# Nanobody side chains at the surface of a VapC toxin

The target is a type II toxin-antitoxin system VapC family toxin from Actinomycetes.

Target sequence: MTALVIEASVLVSLWLDLGDSPTISRRLEGTTLHAADHLFVEAVNVLRRRRNTGHLDRAAAETAFAGVTAAPIRRWPFALVSERMRELGPDVSTCDPAYVARAERLRAPLLTRDVKLSRVPGMRCDIEIC

Starting nanobody, numbered sequentially along the chain: QVQLVESGGGLVQPGGRLRLSCAASGFTGPFNEAQWYRQSPGTERELVAAINMFTGRTDYGDSVKGRFTISRDNAKTTVYLEMNSLKPEDTATYYCSASYFSRRYWGRGTQVTVSS

Predicted complex (target, then binder):
Amino acid sequence: MTALVIEASVLVSLWLDLGDSPTISRRLEGTTLHAADHLFVEAVNVLRRRRNTGHLDRAAAETAFAGVTAAPIRRWPFALVSERMRELGPDVSTCDPAYVARAERLRAPLLTRDVKLSRVPGMRCDIEIC
Amino acid sequence: QVQLVESGGGLVQPGGRLRLSCAASGFTGPFNEAQWYRQSPGTERELVAAINMFTGRTDYGDSVKGRFTISRDNAKTTVYLEMNSLKPEDTATYYCSASYFSRRYWGRGTQVTVSS
Repeated sequence: MTALVIEASVLVSLWLDLGDSPTISRRLEGTTLHAADHLFVEAVNVLRRRRNTGHLDRAAAETAFAGVTAAPIRRWPFALVSERMRELGPDVSTCDPAYVARAERLRAPLLTRDVKLSRVPGMRCDIEIC
Repeated sequence: QVQLVESGGGLVQPGGRLRLSCAASGFTGPFNEAQWYRQSPGTERELVAAINMFTGRTDYGDSVKGRFTISRDNAKTTVYLEMNSLKPEDTATYYCSASYFSRRYWGRGTQVTVSS
């Protein structure tokens, strides 16, 4: 029943079985998944790049496109977090600040693959590394 | 409505074999991972085997590694557990489980009894 914010790389890693997907799956269990407005655009672009670079064959890519876009994830309008995104400046350089701002608004953790985020001062949400 | 239905359990002698099946229905999209768990009375449920439904990558509990094989049939949305070299300590209720992003679904279980 607790809210969890995930970024596109987490969703793609779970679906494609990249990194430690069983640990990701266990962490997601029993949560309500949330993300920034553009989650699926980012996820589809990651999948497209992997297909175009030979890391994902065409048939597997079509299955992944369908599975990712069907994911039961609540997305939030950009306008609701735009001010906080602008405040998050250079300290949030490798993760889209929309996800951080959304997690802060929800008072929910952000699950990310960006280890550097755990050391950024001024964060108003818990950062969890996967 | 999502359902997982196990079958194939029964009574078997030590050293014997069984094949469990789990038929999945009611999903609106493909699930991420399927698992087999088992539980004996008075114990906690333990993971037996898992399979990633996209890649087919498998993982096994230490006590069953080398004896059990998890597999899938995507055409039927069915997951299998081949159990070989069965031992009395494998006696348990076996549960099929599926992970669909943050959601987990359980079957009602099937009994496996390994006894002389």

All structures and binding effects here are computed rather than measured, and may be mistaken.

## Step 1: R104G

The CDR3 swap R104G is predicted to be strongly deleterious compared with the reference, the best design so far, which here is the starting nanobody. R104 lies against E29 in a target loop and forms a salt bridge with it. Glycine has no side chain to do either, and the variant cannot be placed reliably on the target.

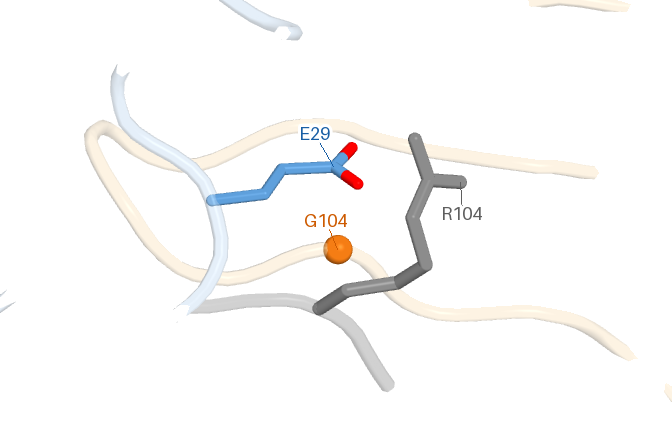
R104G near target E29, with the old side chain in gray, the new one in orange and target residues in blue. Throughout, dashed lines are the polar contacts of just the one model drawn; the text goes by what most predictions agree on, which may be fewer bonds.

## Step 2: R57N

With R57N in CDR2, the nanobody is expected to be a much weaker binder. R57 forms a salt bridge with D17, an acidic residue in another target loop. Asparagine is shorter and uncharged, so it cannot reproduce that pairing, and no dependable model of the complex emerges.

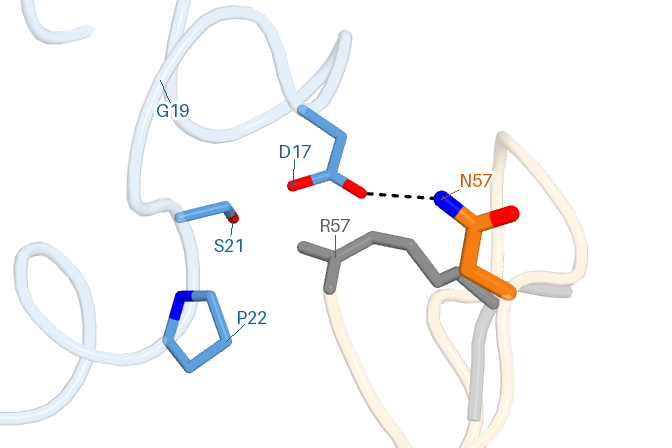
R57N with target D17, G19, S21 and P22.

## Step 3: R57E

Reversing the charge with R57E is also predicted to be highly deleterious. The binding mode becomes uncertain, plausibly because glutamate would repel target D17 where arginine attracts it.

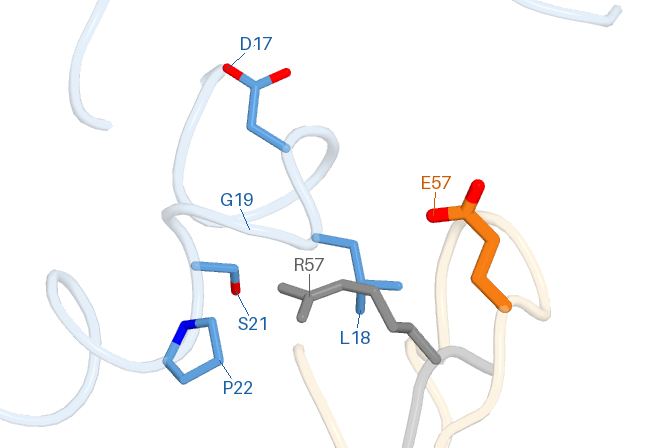
R57E with target D17, L18, G19, S21 and P22.

## Step 4: N32M

The CDR1 swap N32M is expected to give a weaker binder. Both asparagine and methionine rest against L14 and W15 on a target helix. Although a hydrophobic side chain might seem suited to these neighbors, the contacts are unchanged and do not explain the decline.

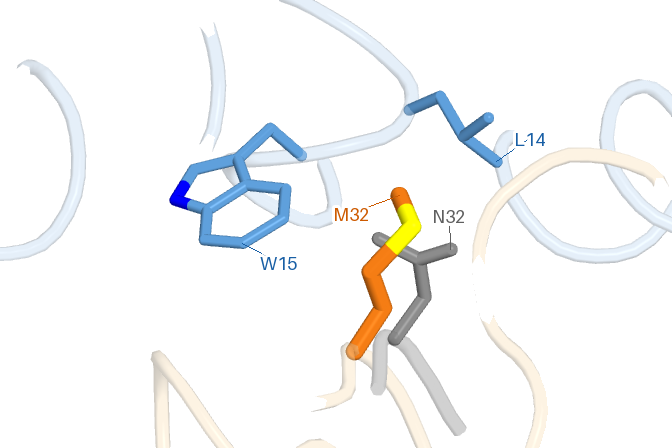
N32M beside target L14 and W15.

## Step 5: F54W

A far weaker binder is expected from F54W in CDR2. F54 nestles among the target's helical residues W15, L16, A60, T63 and A64, along with loop residue L56. With tryptophan, the complex is no longer modelled with confidence, suggesting that this largely hydrophobic site has little room for a bigger ring system.

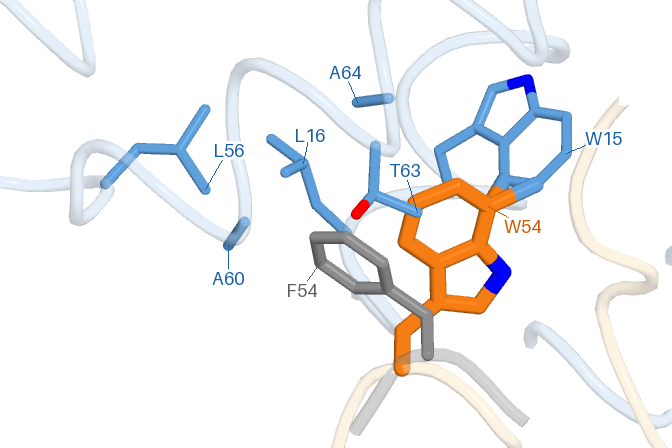
F54W among target W15, L16, L56, A60, T63 and A64.

## Step 6: R104H

R104H is predicted to be severely deleterious. Histidine is shorter than arginine and mostly uncharged at neutral pH, making it a poor replacement in the salt bridge to target E29. As with glycine, the nanobody's placement is unreliable, so a long, positive side chain seems to matter here.

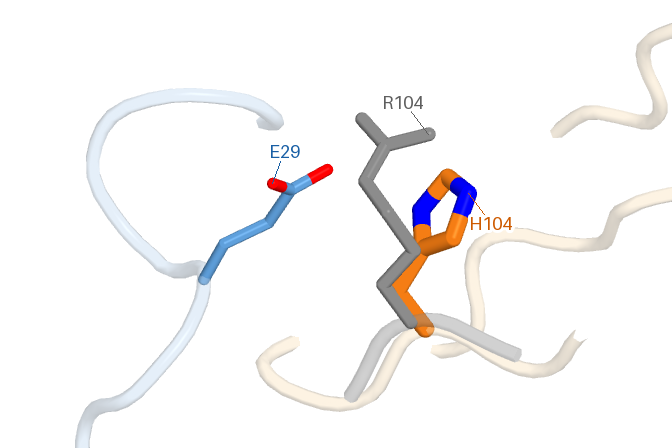
R104H near target E29.

## Step 7: F101L

Making the CDR3 swap F101L is predicted to be deleterious. F101 spans target L11, L14, W15, A71 and P72. Leucine keeps A71 and P72 and picks up I73, but leaves the helix that carries L11, L14 and W15.

Elsewhere, binder P30 shifts from target W15 to T63 and G67, binder F54 loses L16 and A60, and binder R57 lies closer against D17. The broad aromatic ring probably bridges this patch in a way that leucine cannot.

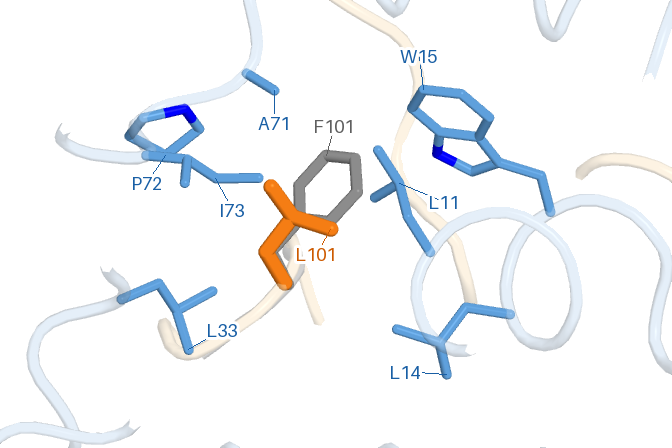
F101L with target L11, L14, W15, L33, A71, P72 and I73.

## Step 8: R57K

The nanobody carrying R57K is expected to be a weaker binder, though the drop is smaller than with asparagine or glutamate. Lysine preserves the salt bridge to target D17, but binder N52 and T55 both lose touch with that aspartate, and the T55 hydrogen bond disappears. New contacts from T55 to target L16, and from binder P30 to T63 and G67, evidently do not compensate. Charge seems to be only part of the requirement, with arginine's shape also supporting the arrangement around D17.

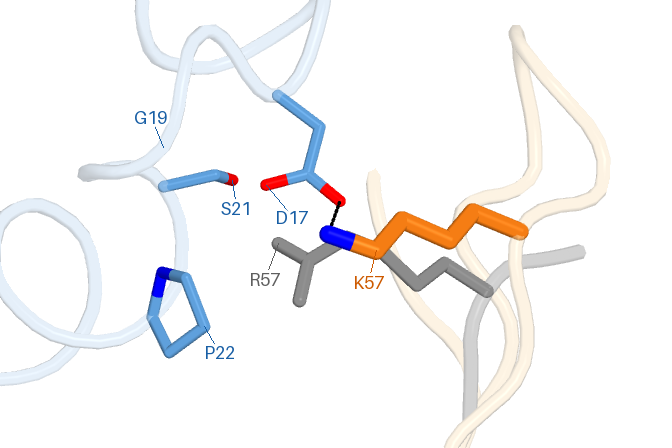
R57K with target D17, G19, S21 and P22.

## Step 9: R57H

For R57H, the predicted effect is strongly deleterious. Histidine offers neither arginine's reach toward target D17 nor a dependable positive charge, and the model does not settle on a credible complex. Among the replacements at this position, only the positively charged lysine retains one.

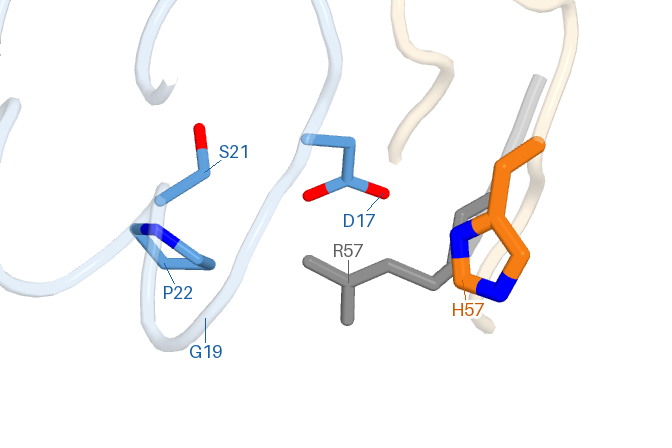
R57H with target D17, G19, S21 and P22.

## Step 10: F54L

F54L is predicted to be neutral, so the reference keeps phenylalanine. Leucine still touches target W15, L16, A60 and T63 while giving up L56 and A64. Binder P30 gains contact with T63, and binder R57 sits closer against D17. Taken together with tryptophan, this suggests the site accepts a somewhat smaller hydrophobic group more readily than a larger one.

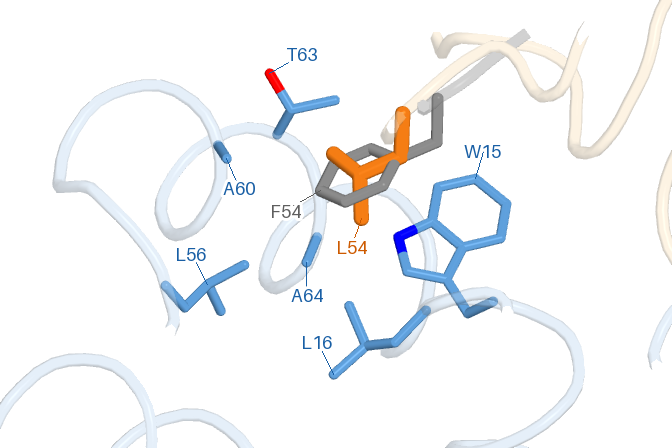
F54L among target W15, L16, L56, A60, T63 and A64.

## Step 11: N52S

Shortening a CDR2 side chain with N52S is expected to yield a weaker binder. N52 leans on target D17, whereas serine only grazes it. Binder P30 gains a contact with target G67, but the lost reach toward D17 probably counts for more.

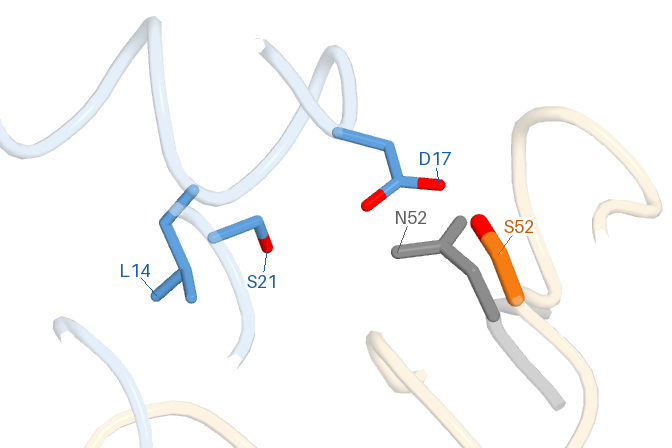
N52S with target L14, D17 and S21.

## Step 12: N52R

With N52R, the design is expected to be a stronger binder, and it becomes the new reference. Arginine keeps asparagine's contact with target D17 and adds a salt bridge, alongside the one from binder R57. Binder P30 again meets target G67, but it also does so with N52S, so that contact is unlikely to be the cause. Greater reach and a complementary charge offer a better explanation.

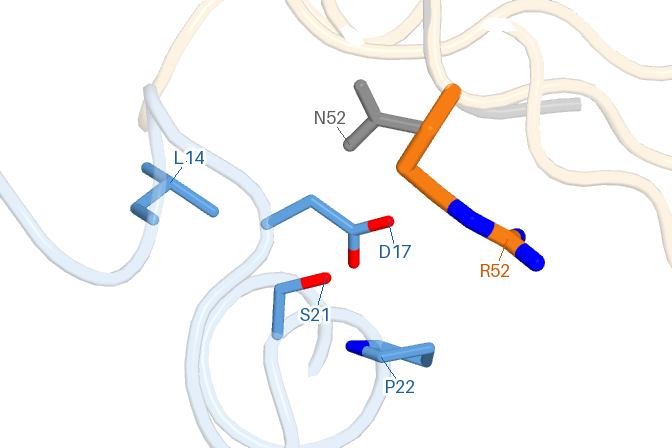
N52R with target L14, D17, S21 and P22.

## Step 13: S102F

Adding the CDR3 swap S102F to the R52 reference is predicted to be highly deleterious. S102 tucks against target L28 and L33, makes a backbone-to-backbone hydrogen bond with G30, and also hydrogen bonds to the backbone of T31. The phenylalanine variant has no trustworthy placement. Its ring probably crowds a spot where the two chains must approach closely, despite the hydrophobic leucines nearby.

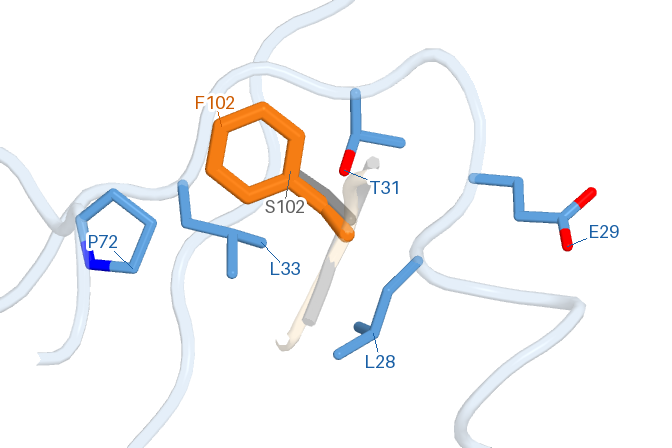
S102F with target L28, E29, T31, L33 and P72.

## Step 14: T55S

The CDR2 swap T55S is predicted to be neutral and is not carried forward. Serine, like threonine, touches target D17 and hydrogen bonds to it. Their shared hydroxyl appears to be the useful feature, with little contribution from threonine's methyl group.

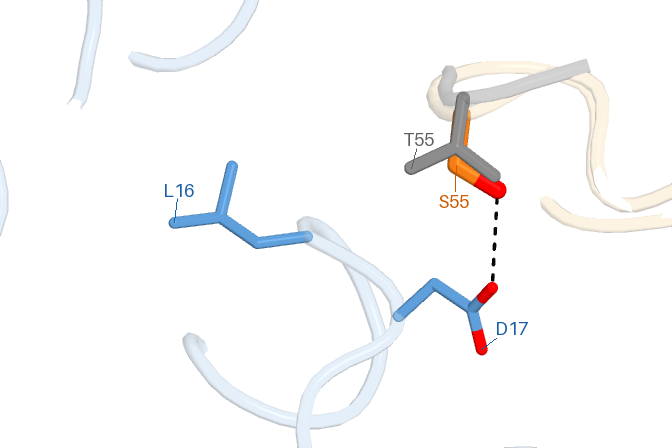
T55S beside target L16 and D17.

## Step 15: P30K

P30K in CDR1 is predicted to be beneficial and joins N52R in the reference. P30 rests on target W15 and G67, while lysine merely brushes W15, so the contacts do not account for the gain. Replacing proline may let the loop relax, but that is conjecture.

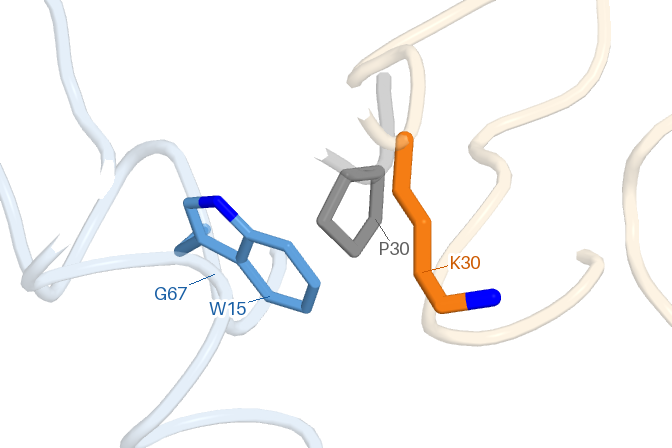
P30K near target W15 and G67.

## The resulting design

The best design overall combines N52R and P30K. It is expected to be a much stronger binder than the starting nanobody, although confidence in its modelled interface is only moderate. In this model, R52 lies against target D17 and P22 without the salt bridge seen in step 12, so that particular bond is uncertain.

Final sequence: QVQLVESGGGLVQPGGRLRLSCAASGFTGKFNEAQWYRQSPGTERELVAAIRMFTGRTDYGDSVKGRFTISRDNAKTTVYLEMNSLKPEDTATYYCSASYFSRRYWGRGTQVTVSS

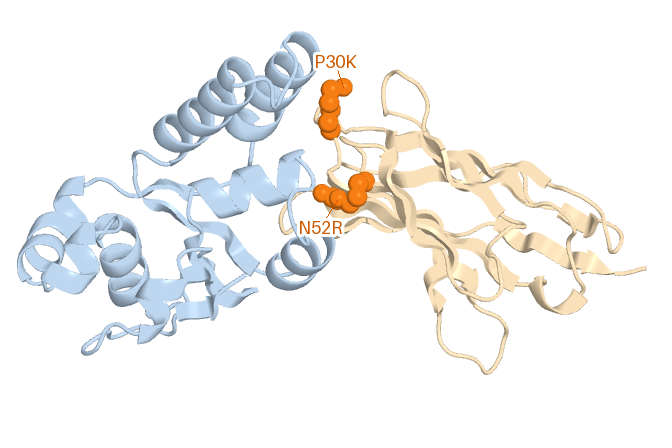
The final complex, with the target in pale blue, the binder in pale orange and the changed side chains, K30 and R52, as orange spheres.

## What this target wants from a binder

The predictions favor positive charge facing the target's acidic loop residues: arginine at binder positions 52 and 57 for D17, and at 104 for E29. Neutral or acidic replacements for R57 or R104 fare very badly where tried, and even lysine falls short at 57. Position 55 does equally well with threonine or serine, each offering D17 a hydroxyl.

On the hydrophobic surface around target W15, the models favor phenylalanine at binder position 101 and either phenylalanine or leucine at 54. Position 102 appears to need a small residue such as serine, which lets CDR3 approach the target backbone at G30 and T31. In CDR1, lysine is preferred to proline at 30 and asparagine to methionine at 32, for reasons the contacts leave open.

Beyond losing the salt bridges, the changes the predictions most discourage are extra bulk at 54 or 102, followed by smaller side chains at 52 or 101.